Minibinder edits against a bAvd-like domain-containing protein

Target, a bAvd-like domain-containing protein: MRFPRLSRYTLGARIDGLFVETIELLLLAGYASKDQKASIVARASTKLDVLKFFLQIAWEIKCLDNSVYARIATPLVEVGRMLGGWRKQLQTTAPPTDAGGAMR

Starting binder: QEEKEEVKEFEKELEEEEKLSNELIKILFEIKKKIFPNSEDHGKVIKIFKKVSKINPIYQKENRKRKVKEFKEELKKEKQ

This is the structural model for those sequences.
């Protein structure tokens, strides 16, 4: 019997790293200044997209079971929407929109 | 006074972002647990996230206090 061990270990390690790295960026976003926060949240969003891509690949090559992939699908979409919404919110607040007192 | 309302809104925004960050992290951790339930590090990962969940709110509160203070100082500079 033959196992695709090398493929599983390499891909699994990368997926695990992407989880950790995304979580680290989210922690850092809580401490950053507003301008830096926008950059950090954008980086977290990009990292999440790469994570989603590798999870789909893992599923397609049978490194991730159908039942597991089905169970993570909804929360994975939810995280994407929440993070994307946060990124968008930070972009729309970058320029001053109502700073008349400060601009006198 | 409008400056007090600006400070209150700033602090509330920080609190909401902290809550959003915390919820995102929680969901990602739960997804990771479903993917790697039998890894040798599974017990260690659970311990790490429990510790982070306990410590992070303390750090978030202290960071928020500092940022509110800095925001008040910026408002004073803008008024001269």
């Amino acid at each position: 019997m033959r196992f695709p061990r090398l493929s599983r270990y390499t891909l699994g390690a990368r997926i695990d790293g992407l989880f950790v790295e995304t979580i680290e960026l989210l922690l850092l976003a809580g401490y950053a200044s507003k301008d830096q926060k926008a950059s950090i949240v954008a980086r977290a969003s990009t990292k999440l997209d790469v994570l989603k891509f590798f999870l789909q690949i893992a599923w397609e090559i049978k490194c991730l079971d159908n039942s597991v992939y089905a169970r993570i699908a909804t929360p994975l979409v939810e995280v994407g929407r929440m993070l994307g919404g946060w990124r968008k919110q930070l972009q729309t607040t970058a320029p001053p929109t109502d700073a008349g007192g400060a601009m006198r | 006074q409008e400056e007090k309302e600006e400070v209150k809104e700033f602090e509330k925004e920080l609190e909401e972002e902290e809550k959003l960050s915390n919820e995102l992290i929680k969901i990602l951790f739960e997804i990771k647990k479903k993917i790697f339930p039998n890894s040798e590090d599974h017990g260690k990962v659970i311990k790490i996230f429990k510790k982070v969940s306990k410590i992070n709110p303390i750090y978030q509160k202290e960071n928020r206090k500092r940022k509110v203070k800095e925001f008040k100082e910026e408002l004073k500079k803008e008024k001269q």

All structures and binding effects here were predicted by a model, and experiments might show otherwise.

1. The starting binder served as the template, the best design so far, and received I31->L in helix 1 and N56->I in helix 2. Predicted affinity fell sharply. Binder I31 had rested against target F19, I72, P75 and L76, while binder N56 had hydrogen-bonded to target Y31. The mutant could not be placed reliably on the target. Leucine branches differently from isoleucine, and isoleucine has no side-chain hydrogen-bonding group, so either edit could have been responsible. Neither was kept.

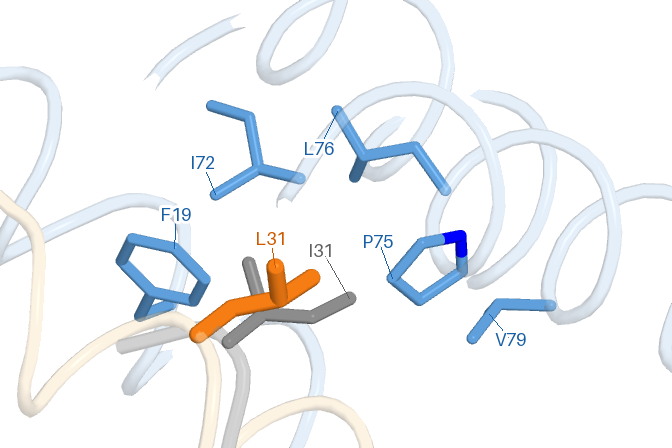
Binder edit I31->L, with the old side chain in gray, the new one in orange, and target F19, I72, P75, L76 and V79 in blue. Only one of the repeated predictions is pictured each time, with dashes for its possible hydrogen bonds; the text counts only contacts that most of the models share.

2. With E13->W and I25->W, both in helix 1, the mutant scored far below the template. Binder E13 had formed a salt bridge with target K34, and binder I25 had nestled among target I23, L26 and L27. No dependable bound structure emerged. Loss of the charge pair and crowding of that aliphatic patch by a bulky indole were both plausible causes.

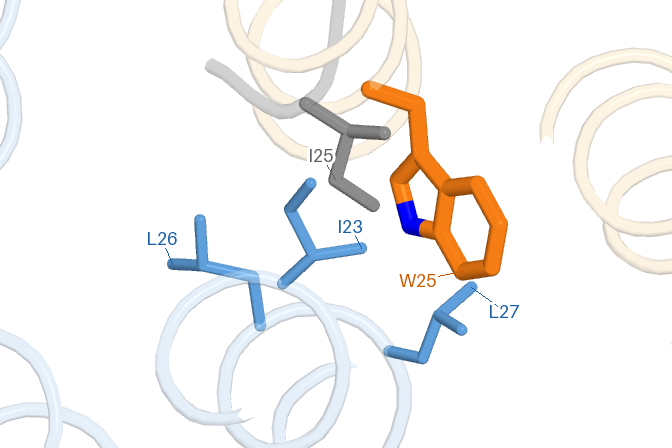
Binder edit I25->W, overlaid on the template's pose, with target I23, L26 and L27.

3. Pairing E17->I in helix 1 with Q60->I in helix 2 produced a large fall in predicted affinity. Binder E17 had lain against target K37 and W86, forming a salt bridge with the lysine, whereas binder Q60 had only grazed target Y31. The mutant's binding mode was uncertain, but removing the acid seemed the likelier cost.

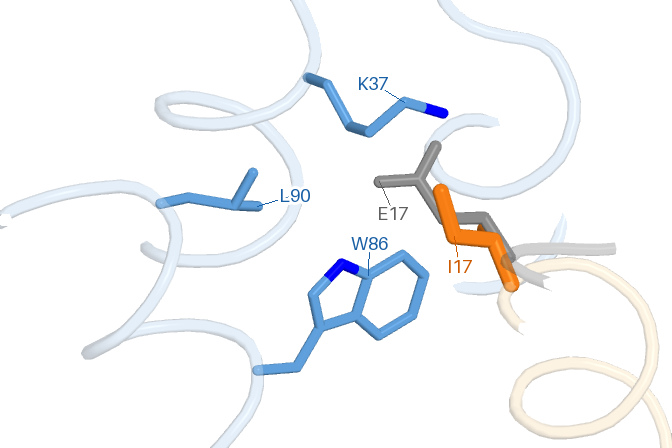
Binder edit E17->I beside target K37, W86 and L90.

4. The mutant carrying E17->D in helix 1 and F71->Y in helix 2 scored above the template. Binder D17 preserved the salt bridge to target K37 and the packing against K37 and W86, and added a hydrogen bond to W86. Binder position 71 had no lasting target contact before or after. Elsewhere, binder Q60 settled against target Y31, and binder K67 no longer sat near the like charge of target K37. The shorter acid may have suited the tryptophan better, though its effect was not isolated. Both edits entered the template.

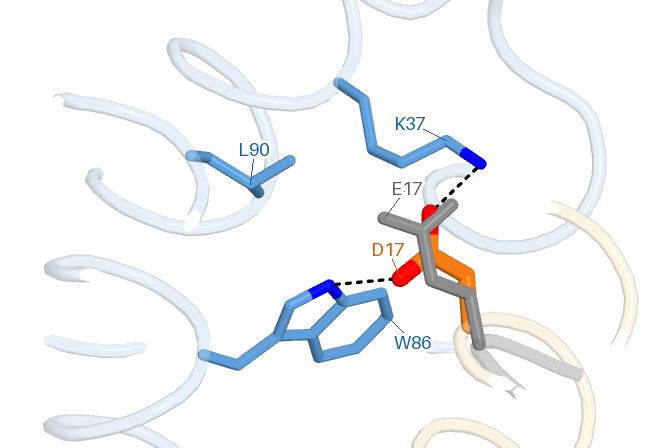
Binder edit E17->D beside target K37, W86 and L90.

5. The helix 1 edits L20->I and I27->L left predicted affinity about level. Binder position 20 held on to target W86 but lost M82. Binder position 27 retained target V79 and exchanged P75 and M82 for E78. Binder F36 and Q60 also came off target I15 and Y31, respectively. Similar hydrophobic side chains appeared tolerable here despite the lost contacts, and the template stayed as it was.

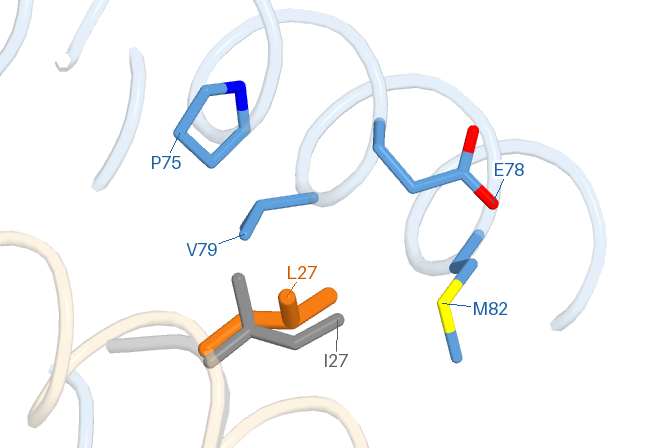
Binder edit I27->L with target P75, E78, V79 and M82.

6. After E23->R and L24->R in helix 1, predicted affinity fell steeply. Binder E23 had leaned on target M82, and binder L24 had occupied a hydrophobic pocket lined by target L26, V79, M82, L83 and W86. The model found no convincing complex. Burying a charge in that pocket would probably be costly, although the charge reversal next door may have contributed.

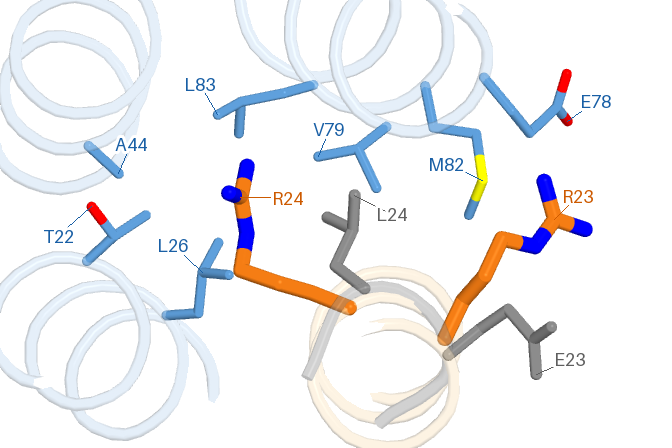
Binder edits L24->R and E23->R, overlaid on the template's pose, with target residues including L26, E78, V79, M82 and L83.

7. A mutant with L14->V and F29->L, both in helix 1, scored on a par with the template. Binder position 14 lost its glancing contact with target K37, while position 29 went from brushing target I23 to packing against it. Binder H42 gained a hydrogen bond to target D16, and binder F49 met target V20 and I23. These extra contacts brought no clear benefit, and the edits were not retained.

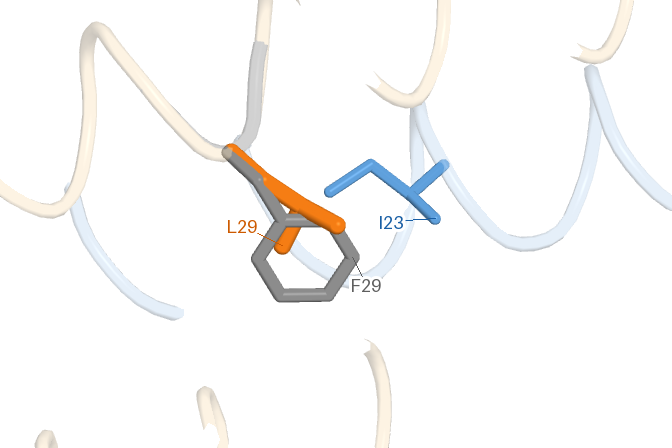
Binder edit F29->L next to target I23.

8. K34->D in helix 1 and Y59->W in helix 2 made little difference to predicted affinity. Binder K34 had lain along target R71 and I72, which the shorter aspartate only skimmed, along with V68. Binder W59 met target Y31 as the tyrosine had. Close packing at binder position 34 therefore seemed dispensable. The template was unchanged.

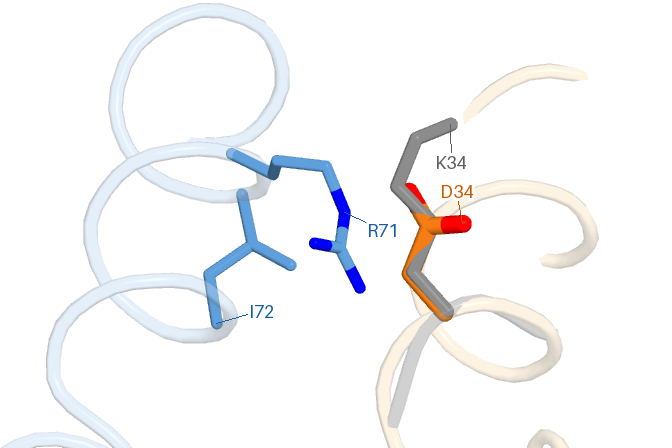
Binder edit K34->D near target R71 and I72.

9. Combining I27->D in helix 1 with N56->K in helix 2 put the mutant far below the template. Binder I27 had covered target P75, V79 and M82, and binder N56 had hydrogen-bonded to target Y31. No trustworthy arrangement of the two chains was obtained. A carboxylate would be expected to suit that nonpolar patch poorly, unlike the leucine tolerated earlier, but the lysine edit could have shared the blame.

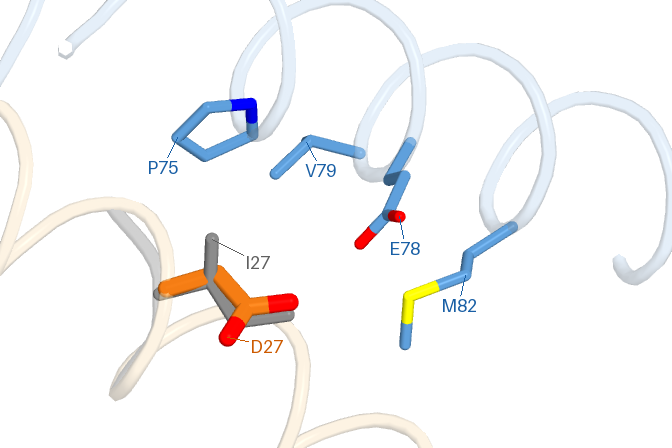
Binder edit I27->D with target P75, E78, V79 and M82.

10. With S21->E in helix 1 and N56->Q in helix 2, predicted affinity fell. Binder E21 touched target L26 and W86 but lacked the serine's hydrogen bond to the L26 backbone. Binder Q56 rested on target L27 and gave up the hydrogen bond to target Y31. Binder Y59 and Q60 also left that tyrosine, and binder D17 lost its packing against target K37. Binder N63 and K67 gained hydrogen bonds to the target G30 backbone, though K67 again neared target K37. The longer side chains may have upset a fit that relied on short polar groups.

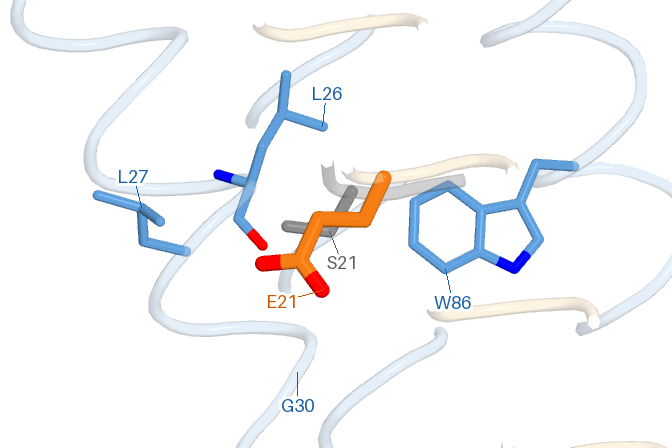
Binder edit S21->E among target L26, L27, G30 and W86.

11. The helix 1 pair L24->Y and K32->N scored far below the template. Binder L24 had filled the pocket around target L26, V79 and W86, and binder K32 had formed a salt bridge with target D16 while lying against F19. The mutant's placement was too uncertain to read new contacts. Tyrosine was perhaps too large and polar for the pocket, and asparagine could not supply the lysine's charge.

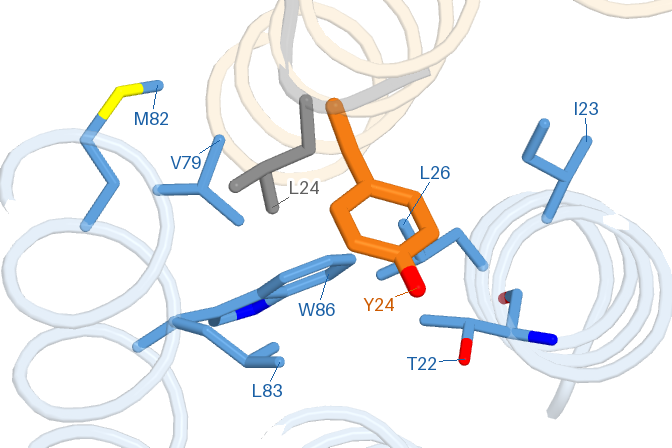
Binder edit L24->Y, overlaid on the template's pose, with target residues including L26, V79, M82, L83 and W86.

12. E13->N in helix 1 together with N63->P in helix 2 brought a fall in predicted affinity. Binder position 13 lost its salt bridge to target K34. Binder P63 still touched target Y31, but without the asparagine's hydrogen bond to its backbone. Binder N56 and Q60 lost their hold on the same tyrosine, while binder F49 reached target L27. Proline may have distorted helix 2, an effect that could not be separated from the missing charge pair.

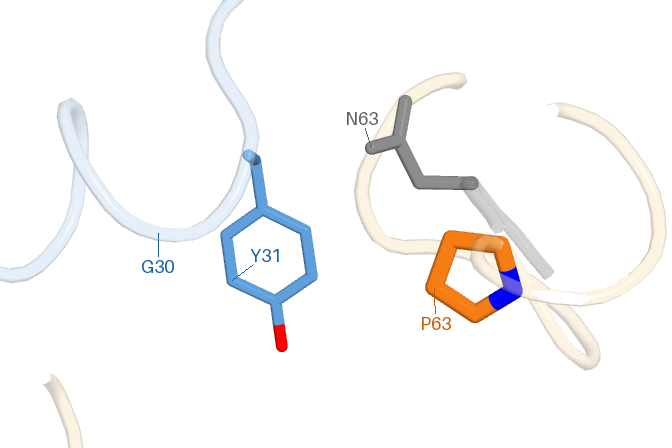
Binder edit N63->P beside target G30 and Y31.

13. When helix 1 received E18->H and I31->Y, predicted affinity fell a long way. Binder H18 packed against target G30 and hydrogen-bonded to its backbone, where the glutamate had made only faint contact. The tyrosine at binder position 31 kept target I72 and P75 but lost F19 and L76. Binder E23, I27 and L28 parted from target M82, P75 and V79, respectively. Target D16 gained a hydrogen bond from binder S39 but also a nearby like charge, binder D41. The spread of losses suggested that the large ring had wedged helix 1 away from the target.

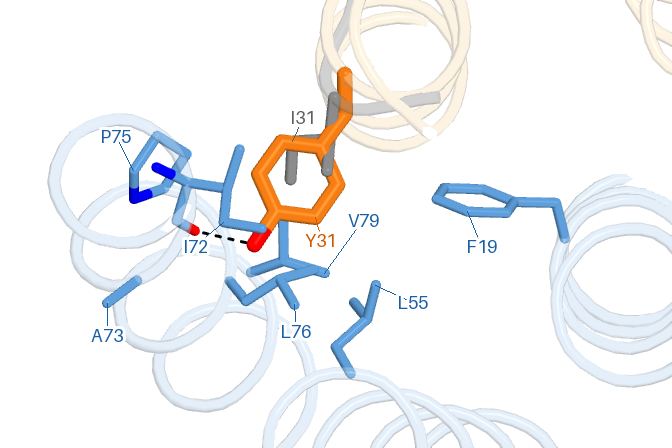
Binder edit I31->Y with target residues including F19, I72, P75 and L76.

14. With F36->L in the loop and H42->K in helix 2, predicted affinity rose. Binder F36 had touched target I15 and D16, whereas the leucine made no persistent target contact, and neither did either residue at binder position 42. Binder I35 picked up target V68, and binder L28 lost target V79. These contacts did not explain the gain or show which edit supplied it. Both edits joined D17 and Y71 in the template.

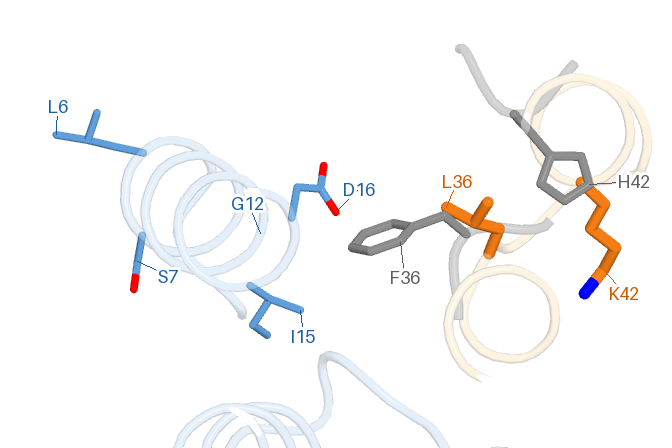
Binder edits F36->L and H42->K with target L6, S7, G12, I15 and D16.

15. The mutant bearing I35->V in helix 1 and K72->E in helix 2 scored about level with the template. The smaller binder V35 held target F19, L64 and I72 but no longer reached L55 or V68. Binder position 72 stayed out of the interface, and binder N56 gained contact with target L27. This patch seemed to tolerate a slightly smaller aliphatic side chain. Neither edit was adopted.

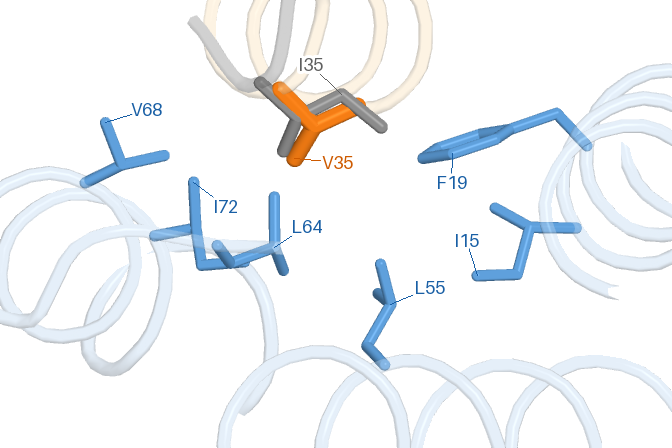
Binder edit I35->V among target I15, F19, L55, L64, V68 and I72.

16. After F10->Y in helix 1 and Y59->K in helix 2, predicted affinity held roughly steady. Binder position 10 had no stable target contact in either form. Binder K59 still lay against target Y31, and binder K67 gained hydrogen bonds to the backbone of target Y31 and A32. As with the earlier tryptophan, a side chain offering some nonpolar surface appeared sufficient at position 59. The template was kept.

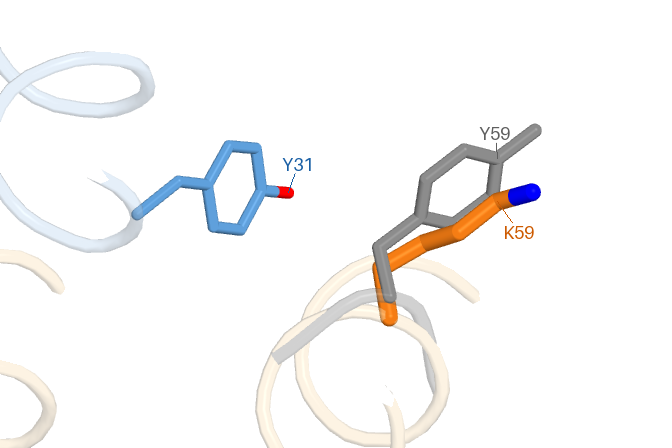
Binder edit Y59->K next to target Y31.

17. L14->A and L24->F, both in helix 1, gave a mutant that scored far below the template. Binder position 14 made no steady contact before or after. Binder F24 touched the same target residues as the leucine had: L26, V79, M82, L83 and W86. However, binder S21, I27 and I35 lost their packing against target W86, P75 and V68, respectively. The ring probably overfilled the pocket and loosened the helix's fit, consistent with the earlier arginine and tyrosine mutants, although the alanine could also have mattered.

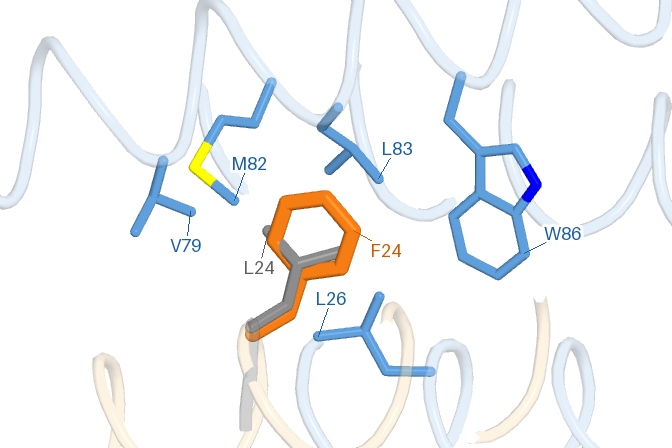
Binder edit L24->F among target L26, V79, M82, L83 and W86.

18. E18->R in helix 1 and E70->W in helix 2 caused a steep fall in predicted affinity. Binder E18 had scarcely reached target G30, whereas the arginine lay against target Y31. Binder position 70 remained outside the interface. The binder shifted on the target, with its L28 and L36 gaining target V79 and D16, and its I35 and N63 losing their packing against target V68 and Y31. Binder D41 also approached the like charge of target D16. Arginine may have competed with helix 2 for the tyrosine, but neither edit was tested alone, and both were discarded.

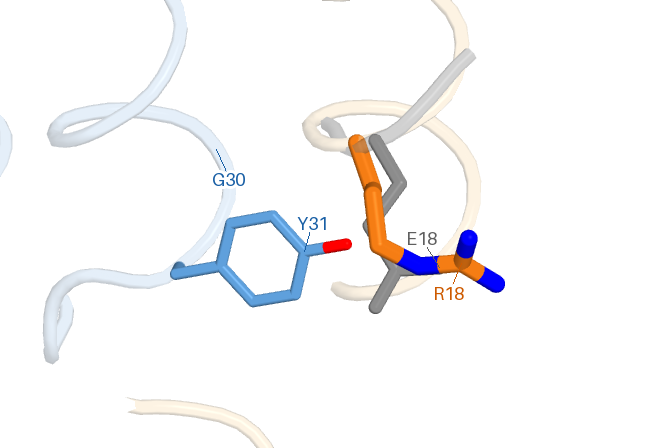
Binder edit E18->R beside target G30 and Y31.

The best design overall was mutant 14, which carried E17->D, F36->L, H42->K and F71->Y. It scored far above the starting binder, and its interface was predicted with confidence.

Final binder: QEEKEEVKEFEKELEEDEKLSNELIKILFEIKKKILPNSEDKGKVIKIFKKVSKINPIYQKENRKRKVKEYKEELKKEKQ

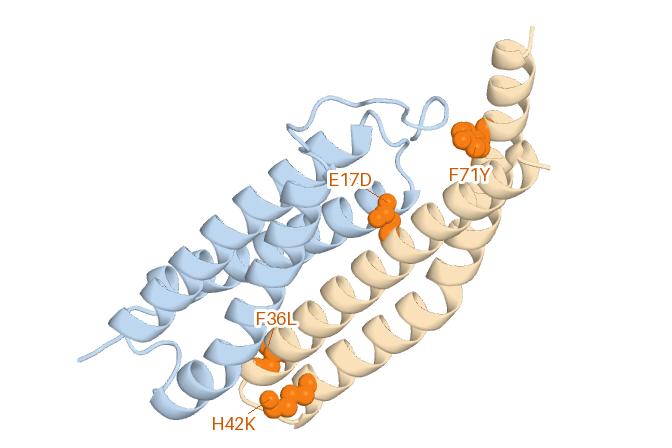
The whole final complex, with the target in pale blue, the binder in pale orange and the side chains that differ from the start as orange spheres.

Against this target, the predictions favored an aliphatic face on binder helix 1, formed by L20, L24, I25, I27, L28, I31 and I35. They preferred leucine at position 24, in the pocket of target L26, V79, M82, L83 and W86, and isoleucine at position 31, against target F19, I72, P75 and L76. Binder positions 20, 27 and 35 accepted similar aliphatic residues. Because edits came in pairs, all preferences at single positions remained inferences.

Around that face, the favored design placed a short acid, binder D17, against target K37 and W86, a small hydrogen-bond donor, binder S21, at the target L26 backbone, and a positive charge, binder K32, beside target D16. Helix 2 held target Y31 through hydrogen bonds from binder N56 and N63 and packing by Q60 and position 59, where tyrosine, tryptophan and lysine all served.

The predictions argued against aromatic bulk at binder positions 24, 25 and 31, charge at 24 or 27, histidine or arginine at 18, proline at 63, and loss of the polar contacts made by positions 13, 17, 21, 32 and 56. They favored side chains sized to keep the whole helix seated, and an added local contact did not by itself mean higher predicted affinity.